# Nanobody variants against a bacterial protein-glutamate methylesterase

Target, protein-glutamate methylesterase: MSELPLPELAARPIEAIVIGASAGGVEALSEILPALRRGAAVATMVVLHLPRERPSLLAQIFADRCRQPVVEAQDKEPAQAGVIHFAPPDYHLLVDRSEDGPILAMSNDELVNYSRPAIDVLFESAADVYGPRLLGILLTGGNHDGAAGMQAIARAGGVTVVQSPQQAQVPYMPAQALAMGNIDYVLTLQQIADLLRTLGASGLAQEKERR

Starting nanobody binder, numbered sequentially along the chain: QVQLVESGGGLVQPGGSLRLSCVASGFPESDSIFIVEGWFRQAPGKEREGLSRIVFFDNDVTSYSDSVKGRFTISRDNAKNTVYLQMNSLKPEDTAVYYCARQNYDVATFRKTTYWGQGTQVTVSS

Predicted starting complex, target first:
Amino acid sequence: MSELPLPELAARPIEAIVIGASAGGVEALSEILPALRRGAAVATMVVLHLPRERPSLLAQIFADRCRQPVVEAQDKEPAQAGVIHFAPPDYHLLVDRSEDGPILAMSNDELVNYSRPAIDVLFESAADVYGPRLLGILLTGGNHDGAAGMQAIARAGGVTVVQSPQQAQVPYMPAQALAMGNIDYVLTLQQIADLLRTLGASGLAQEKERR
Amino acid sequence: QVQLVESGGGLVQPGGSLRLSCVASGFPESDSIFIVEGWFRQAPGKEREGLSRIVFFDNDVTSYSDSVKGRFTISRDNAKNTVYLQMNSLKPEDTAVYYCARQNYDVATFRKTTYWGQGTQVTVSS
Repeated sequence: MSELPLPELAARPIEAIVIGASAGGVEALSEILPALRRGAAVATMVVLHLPRERPSLLAQIFADRCRQPVVEAQDKEPAQAGVIHFAPPDYHLLVDRSEDGPILAMSNDELVNYSRPAIDVLFESAADVYGPRLLGILLTGGNHDGAAGMQAIARAGGVTVVQSPQQAQVPYMPAQALAMGNIDYVLTLQQIADLLRTLGASGLAQEKERR
Repeated sequence: QVQLVESGGGLVQPGGSLRLSCVASGFPESDSIFIVEGWFRQAPGKEREGLSRIVFFDNDVTSYSDSVKGRFTISRDNAKNTVYLQMNSLKPEDTAVYYCARQNYDVATFRKTTYWGQGTQVTVSS
């Protein structure tokens, strides 16, 4: 893989990344999240469906593996560039507008797609706020949550990426999004990690590594 | 070299049924267990409309537009490299040229390429 495997995408002003996963997601996230560089100018928000109530441990599990701070999202805090925010258990994570920029919101509204947090809720709200500056990534999982959210990201001009169903531990989730259409890229975890490694750097920082 | 060939179109009365077939040939063996195909239609003076898609691997995953859900069924026979559209309860507004399509995601460039068949006419009239 070249150092810029997706040069058109690397040139876009991506300001935020939203990631959804379910079954197999801990392993998939462990491969891609460490690729985000310290201080990269993108805010990352993650919904991971787990069958158990261990979300306070998710930030701890990933903090040791990642270069960026990994936190559990809190209501009304900024969507911080250079930080990875995990949705807490039993609350939907949303992105909303504020006078000072994008802000995180939490809701205990009804289940969406039999889930709370729901991937669709994060993806749809982020699409409304970030529009073309949003990168949406949908990984391994066993249900259809995230497929409608990917459509919303596409309609808002954002970039839509799914993990290759051939690679995914549980391929139903990325395959469902593909079946609905409007998916820009189908990538392996290694290719997604390569992409994330390029995001959020200034043009000077990226060219400094080449120069 | 790559080719998609539709067949099974024709004239049918309202309420009737047709089964369209699309045979794929000449495609590379990459992603042989992972296939994205779909059916589209275009009536004169209208934009091309997506009807259904299938993502085929171990278990197929399908999607339908609201205009055909419940009346049309997409399926695939992997051994014959053929995707089907079973069309039931046909209406005059289903009259169009029907196209199959297959999407490849290029490994080297990551670009999505859509390959189209030449189309088959379906006419629903009394």

All structures and effects on binding described here were computed, and none was measured in a laboratory.

## Contacts from CDR2 and CDR3

Trial 1 combined R to K at position 53 with T to R at position 109, and predicted binding was reduced. Binder R53 in CDR2 had rested against target A179 and G181, while T109 in CDR3 had only grazed target L6. The variant could not be placed reliably, and neither mutation could be singled out. The starting design remained the template.

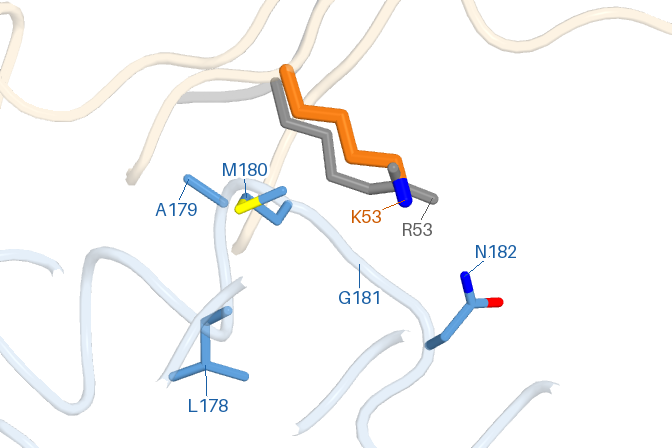
R to K at position 53, with the old side chain in gray, the new one in orange and target L178 through N182 in blue. Here and below, any dashes link polar atoms that lie close in one sampled model; a bond that most other predictions lack is treated as absent in the text.

In trial 2, F to T at position 110 was predicted to make binding much tighter. This CDR3 residue kept target L6 and L187 but released P5 and Q191. Elsewhere, binder R53 gained contact with target M180 and a hydrogen bond to its backbone, F57 exchanged target A175 for Q166, and I33 lost target Q166. The smaller side chain may have let the binder settle more favorably. This variant became the template.

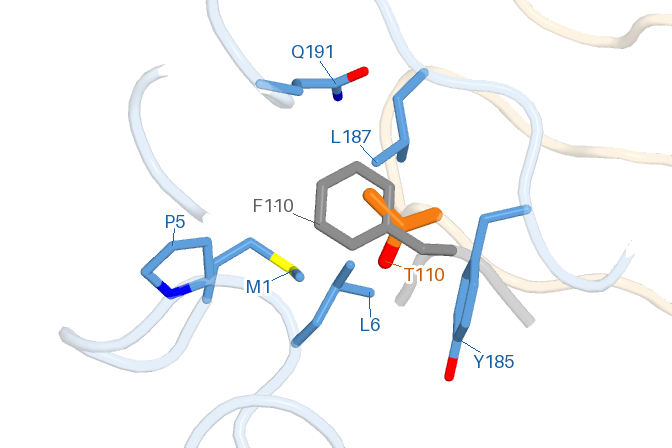
F to T at position 110, with target P5, L6, L187 and Q191.

## Position 34 in CDR1

With F to N at position 34 in trial 3, binding was expected to fall far below that of the template. Binder F34 had lain against target P165, Q166 and L178. N34 made no stable contact, and the binder adopted a different pose. A small polar amide was probably a poor substitute for a ring covering proline and leucine.

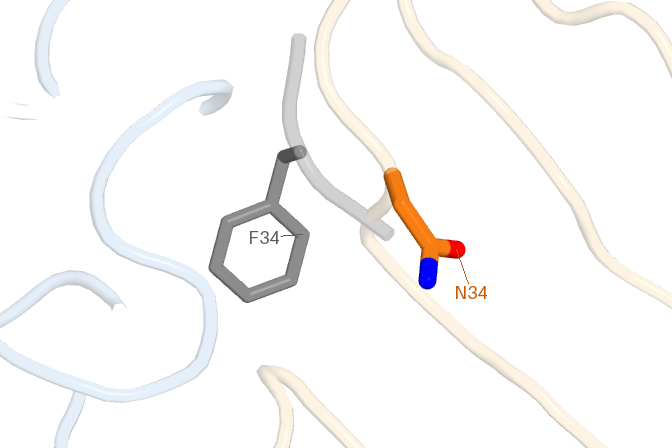
F to N at position 34, with the old binder superimposed on the new pose and no target residue near enough to draw.

Under F to V at position 34, in trial 4, predicted affinity dropped sharply. No dependable binding arrangement emerged. Valine is nonpolar but short, which suggested that this position needed the reach or flat face of phenylalanine as well as hydrophobicity. F34 was retained.

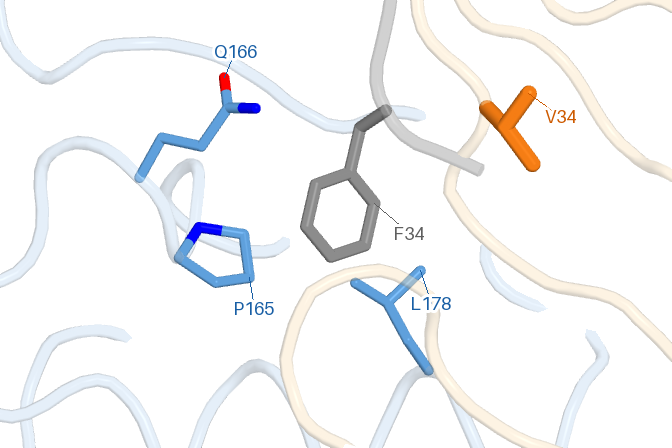
F to V at position 34, superimposed on the earlier pose, with target P165, Q166 and L178.

## CDR2 and its neighboring loops

Trial 5 set R to V at position 53 against the template, and its modelled binding was inferior. Binder R53 had contacted target A179, M180 and G181, whereas V53 reached only A179 and its side chain could not hydrogen-bond to the M180 backbone. Among other shifts, binder S63 gained a hydrogen bond to the target A179 backbone, apparently without making up the loss. R53 was kept.

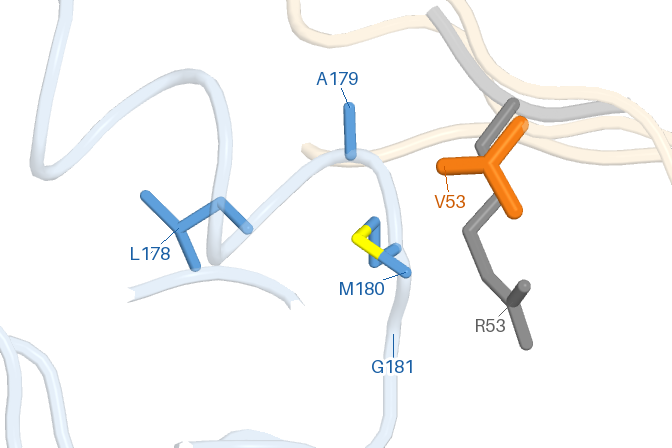
R to V at position 53, with target L178, A179, M180 and G181.

In trial 6, after F to M at position 57 and Y to I at position 105, predicted affinity was greatly reduced. Binder F57 in CDR2 had touched target P165, Q166 and P171. Y105 in CDR3 had covered target L178, Y185 and V186 and hydrogen-bonded to the I183 backbone, which an isoleucine side chain cannot do. The variant's pose was uncertain, the two effects were inseparable, and neither mutation was kept.

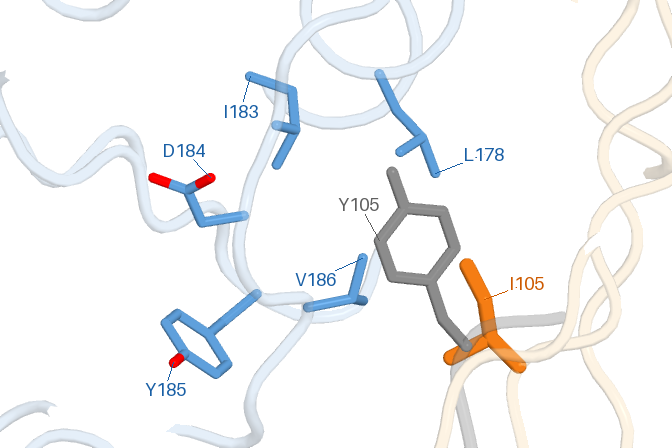
Y to I at position 105, with target L178 and I183 through V186.

Trial 7 paired R to N at position 53 with Y to L at position 105, and computed binding was much weaker. No reliable complex was obtained. The original residues had hydrogen-bonded to the target backbone at M180 and I183, respectively. Asparagine's shorter reach and leucine's lack of a hydroxyl could each have contributed. The template was unchanged.

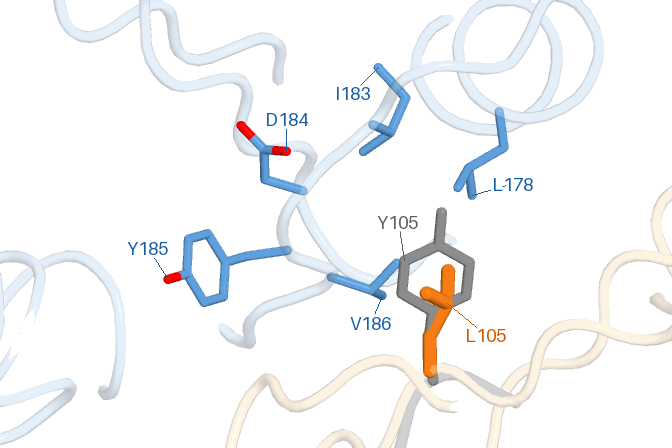
Y to L at position 105, superimposed on the earlier pose, with target L178 and I183 through V186.

In trial 8, adding F to L at position 57 was predicted to leave binding about the same. Binder L57 kept target P165 but lost Q166 and P171, suggesting that the ring's additional contacts brought little net benefit. The template retained F57.

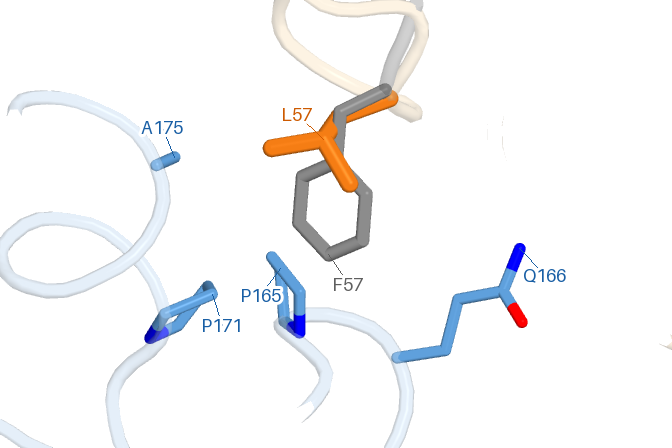
F to L at position 57, with target P165, Q166, P171 and A175.

With D to S at position 31 and F to L at position 57 in trial 9, binding was expected to increase relative to the template. Binder L57 again contacted only target P165, and residue 31 in CDR1 merely brushed target Q166 before and after. Because L57 alone had been neutral, the gain pointed to S31, by itself or together with leucine. Removing a negative charge may have helped, but the contacts offered no explanation. Both mutations entered the template.

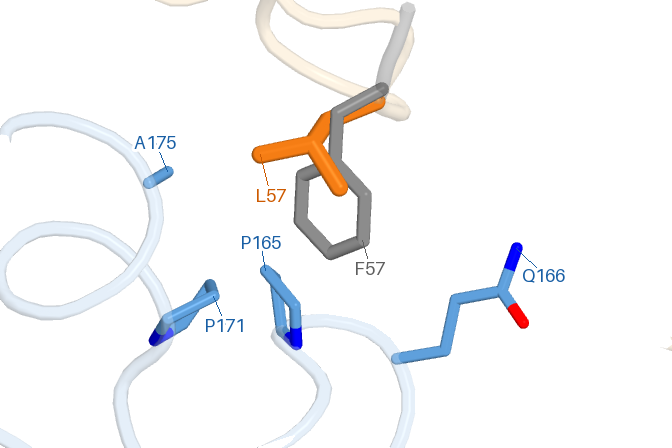
F to L at position 57, beside target P165, Q166, P171 and A175.

Under R to H at position 53, in trial 10, modelled affinity fell steeply. Like valine, histidine kept only target A179, losing M180, G181 and the backbone hydrogen bond. Binder S63 again bonded to the target A179 backbone. Histidine, shorter and usually neutral, seemed unable to reach the end of this target helix as arginine had. R53 stayed.

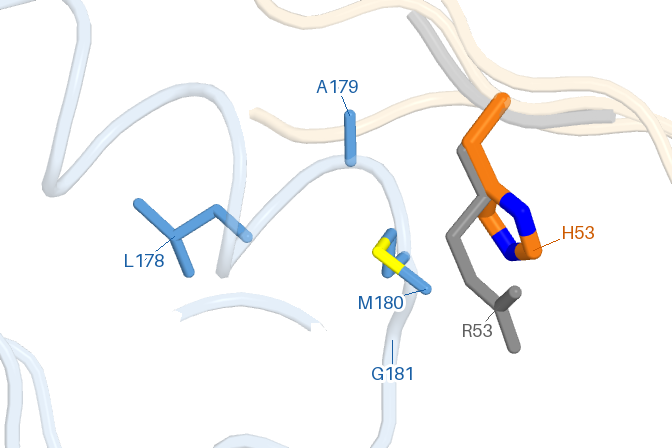
R to H at position 53, with target L178, A179, M180 and G181.

## CDR3 and the surface around target L178

Trial 11 compared a variant carrying I to Y at position 33 and T to Q at position 110 with the template, and its predicted binding was inferior. Binder I33 in CDR1 had lacked a stable contact, and Y33 scarcely reached target Q166. Q110 kept target L187, lost L6 and added L4, P5 and Q191. Broader contact thus brought no advantage to the pair, although neither mutation was isolated. Neither was carried forward.

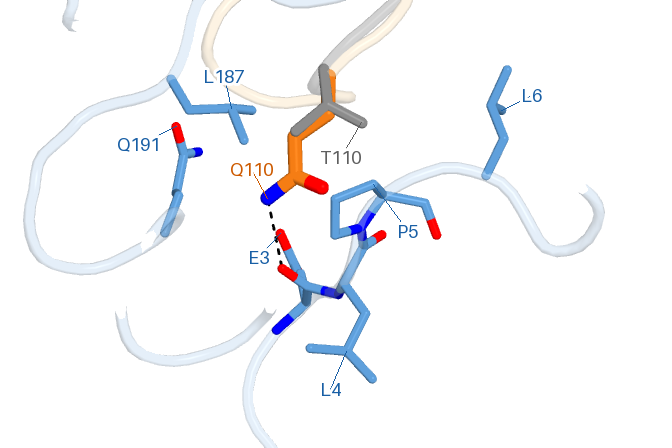
T to Q at position 110, with target L4, P5, L6, L187 and Q191.

In trial 12, after V to L at position 55 and Y to W at position 105, computed affinity was far lower. In CDR2, residue 55 kept target L178 but shifted from A179 to A175. W105 preserved tyrosine's packing and added target D184, yet the hydrogen bonds from binder residues 105 and 112 to the target I183 backbone both disappeared. Their loss plausibly outweighed new contacts from binder F34 and S63, though L55 may also have contributed. The template stood.

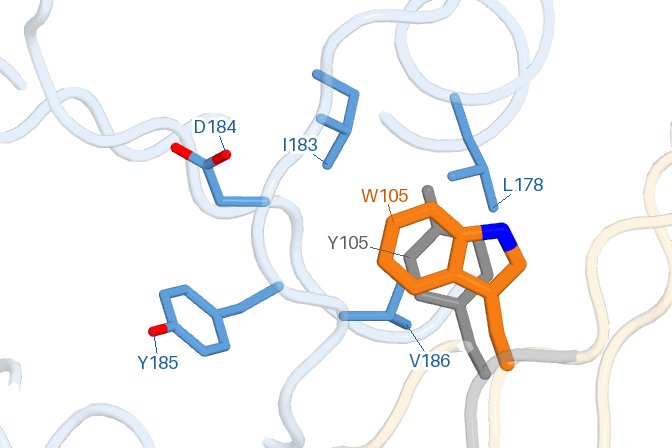
Y to W at position 105, with target L178 and I183 through V186.

Trial 13 introduced V to F at position 36, and predicted binding was greatly reduced. Both side chains at this CDR1 position touched target L178, so the contacts did not explain the result. The ring may have crowded a spot shared with binder F34, V55 and Y105. V36 was kept.

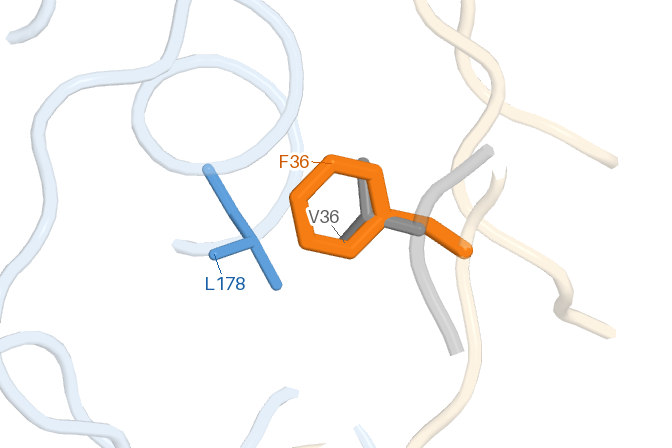
V to F at position 36, with target L178.

In trial 14, Y to D at position 105 was predicted to make binding much weaker. Binder Y105 had lain across target L178, I183, Y185 and V186 while bonding to the I183 backbone, and the variant could not be positioned with confidence. A short, charged aspartate probably could neither cover this largely nonpolar patch nor replace the hydroxyl as a donor. Y105 remained.

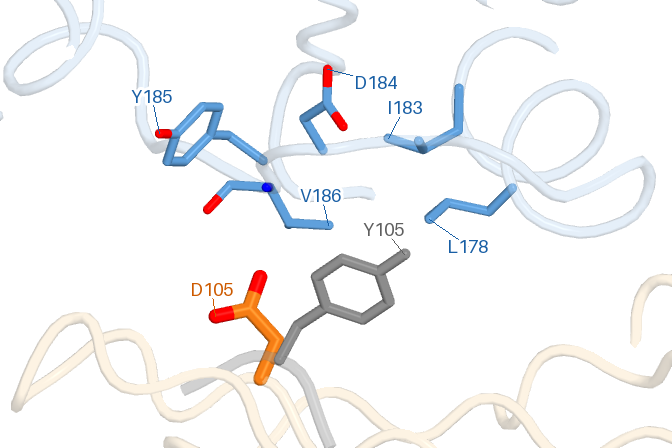
Y to D at position 105, superimposed on the earlier pose, with target L178 and I183 through V186.

With V to F at position 55 and T to F at position 110 in trial 15, binding was expected to decrease greatly. Binder V55 had met target L178 and A179, and T110 had met target L6 and L187. The variant's placement was unresolved. It reversed the favorable mutation of trial 2, and a ring at 55 may also have crowded the target helix, but their shares were unknown. Neither mutation was adopted.

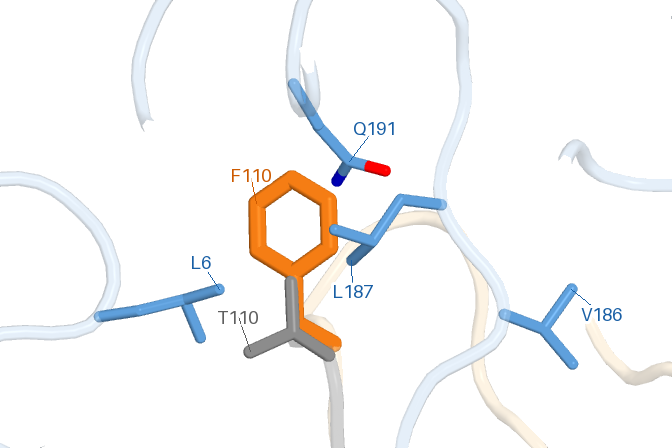
T to F at position 110, superimposed on the earlier pose, with target L6, V186, L187 and Q191.

## The flanks of the interface

Under K to Y at position 112, in trial 16, predicted affinity went down sharply. Binder K112 in CDR3 had hydrogen-bonded to the target I183 backbone. Y112 instead leaned against target D184, and binder V36 lost target L178. A flexible lysine with a charged tip probably suited this loop better than a rigid ring. K112 was retained.

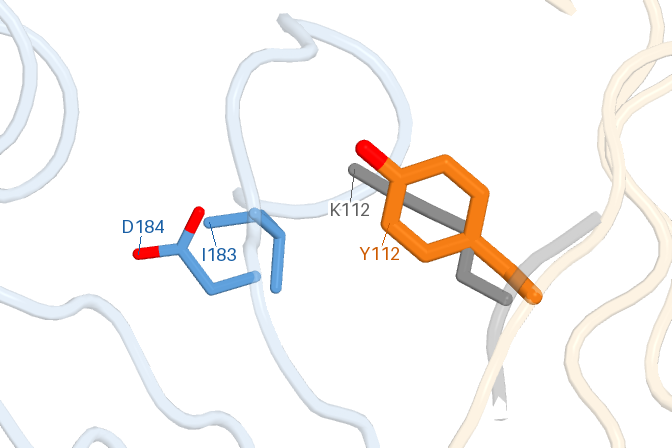
K to Y at position 112, with target I183 and D184.

Trial 17 set L to I at position 57 against the template, and its modelled binding was superior. Binder L57 had touched only target P165 in a loop, whereas I57 engaged P171, Y172 and A175 on the helix. The two side chains are the same size, so branching nearer the backbone probably gave a better fit. The mutation was kept.

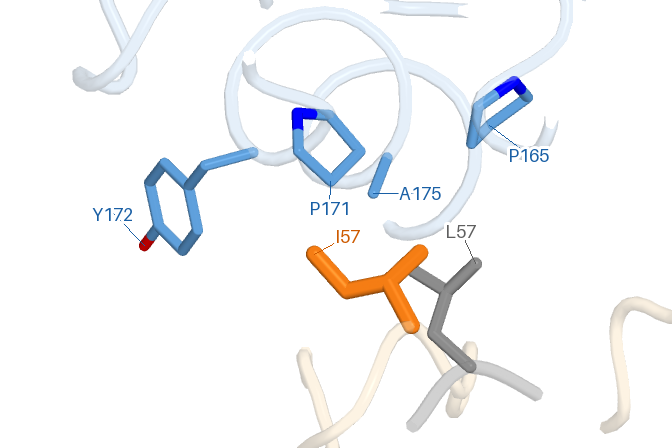
L to I at position 57, with target P165, P171, Y172 and A175.

## The interface as a whole

The trial 17 variant was the best design, with predicted binding far better than that of the start. It carried D to S at position 31, F to I at position 57 and F to T at position 110.

Final binder: QVQLVESGGGLVQPGGSLRLSCVASGFPESSSIFIVEGWFRQAPGKEREGLSRIVFIDNDVTSYSDSVKGRFTISRDNAKNTVYLQMNSLKPEDTAVYYCARQNYDVATTRKTTYWGQGTQVTVSS

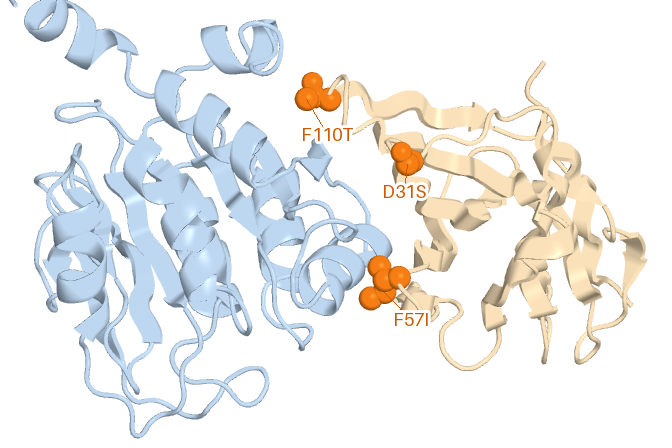
The final complex, with the target in pale blue, the binder in pale orange and side chains that differ from the start as orange spheres.

The predictions favored a closely fitted nonpolar cluster around target L178, formed by aromatic F34 and Y105 and small V36 and V55 on the binder. Beside it, they favored hydrogen-bond donors long enough to reach the target backbone, with binder R53 bonding to M180, and binder Y105 and K112 to I183. At the edges, they preferred isoleucine at 57 against the target helix, compact threonine at 110 near target L187, and serine over aspartate at 31, a change tested only alongside L57.

The predictions argued against shortening binder F34 or R53, enlarging V36, placing aspartate at 105 or an aromatic ring at 110 or 112. Larger residues at 55 and other hydrophobic residues at 105 also fared poorly, although only in paired mutations. In these models, added packing did not compensate for lost hydrogen bonds to the target backbone.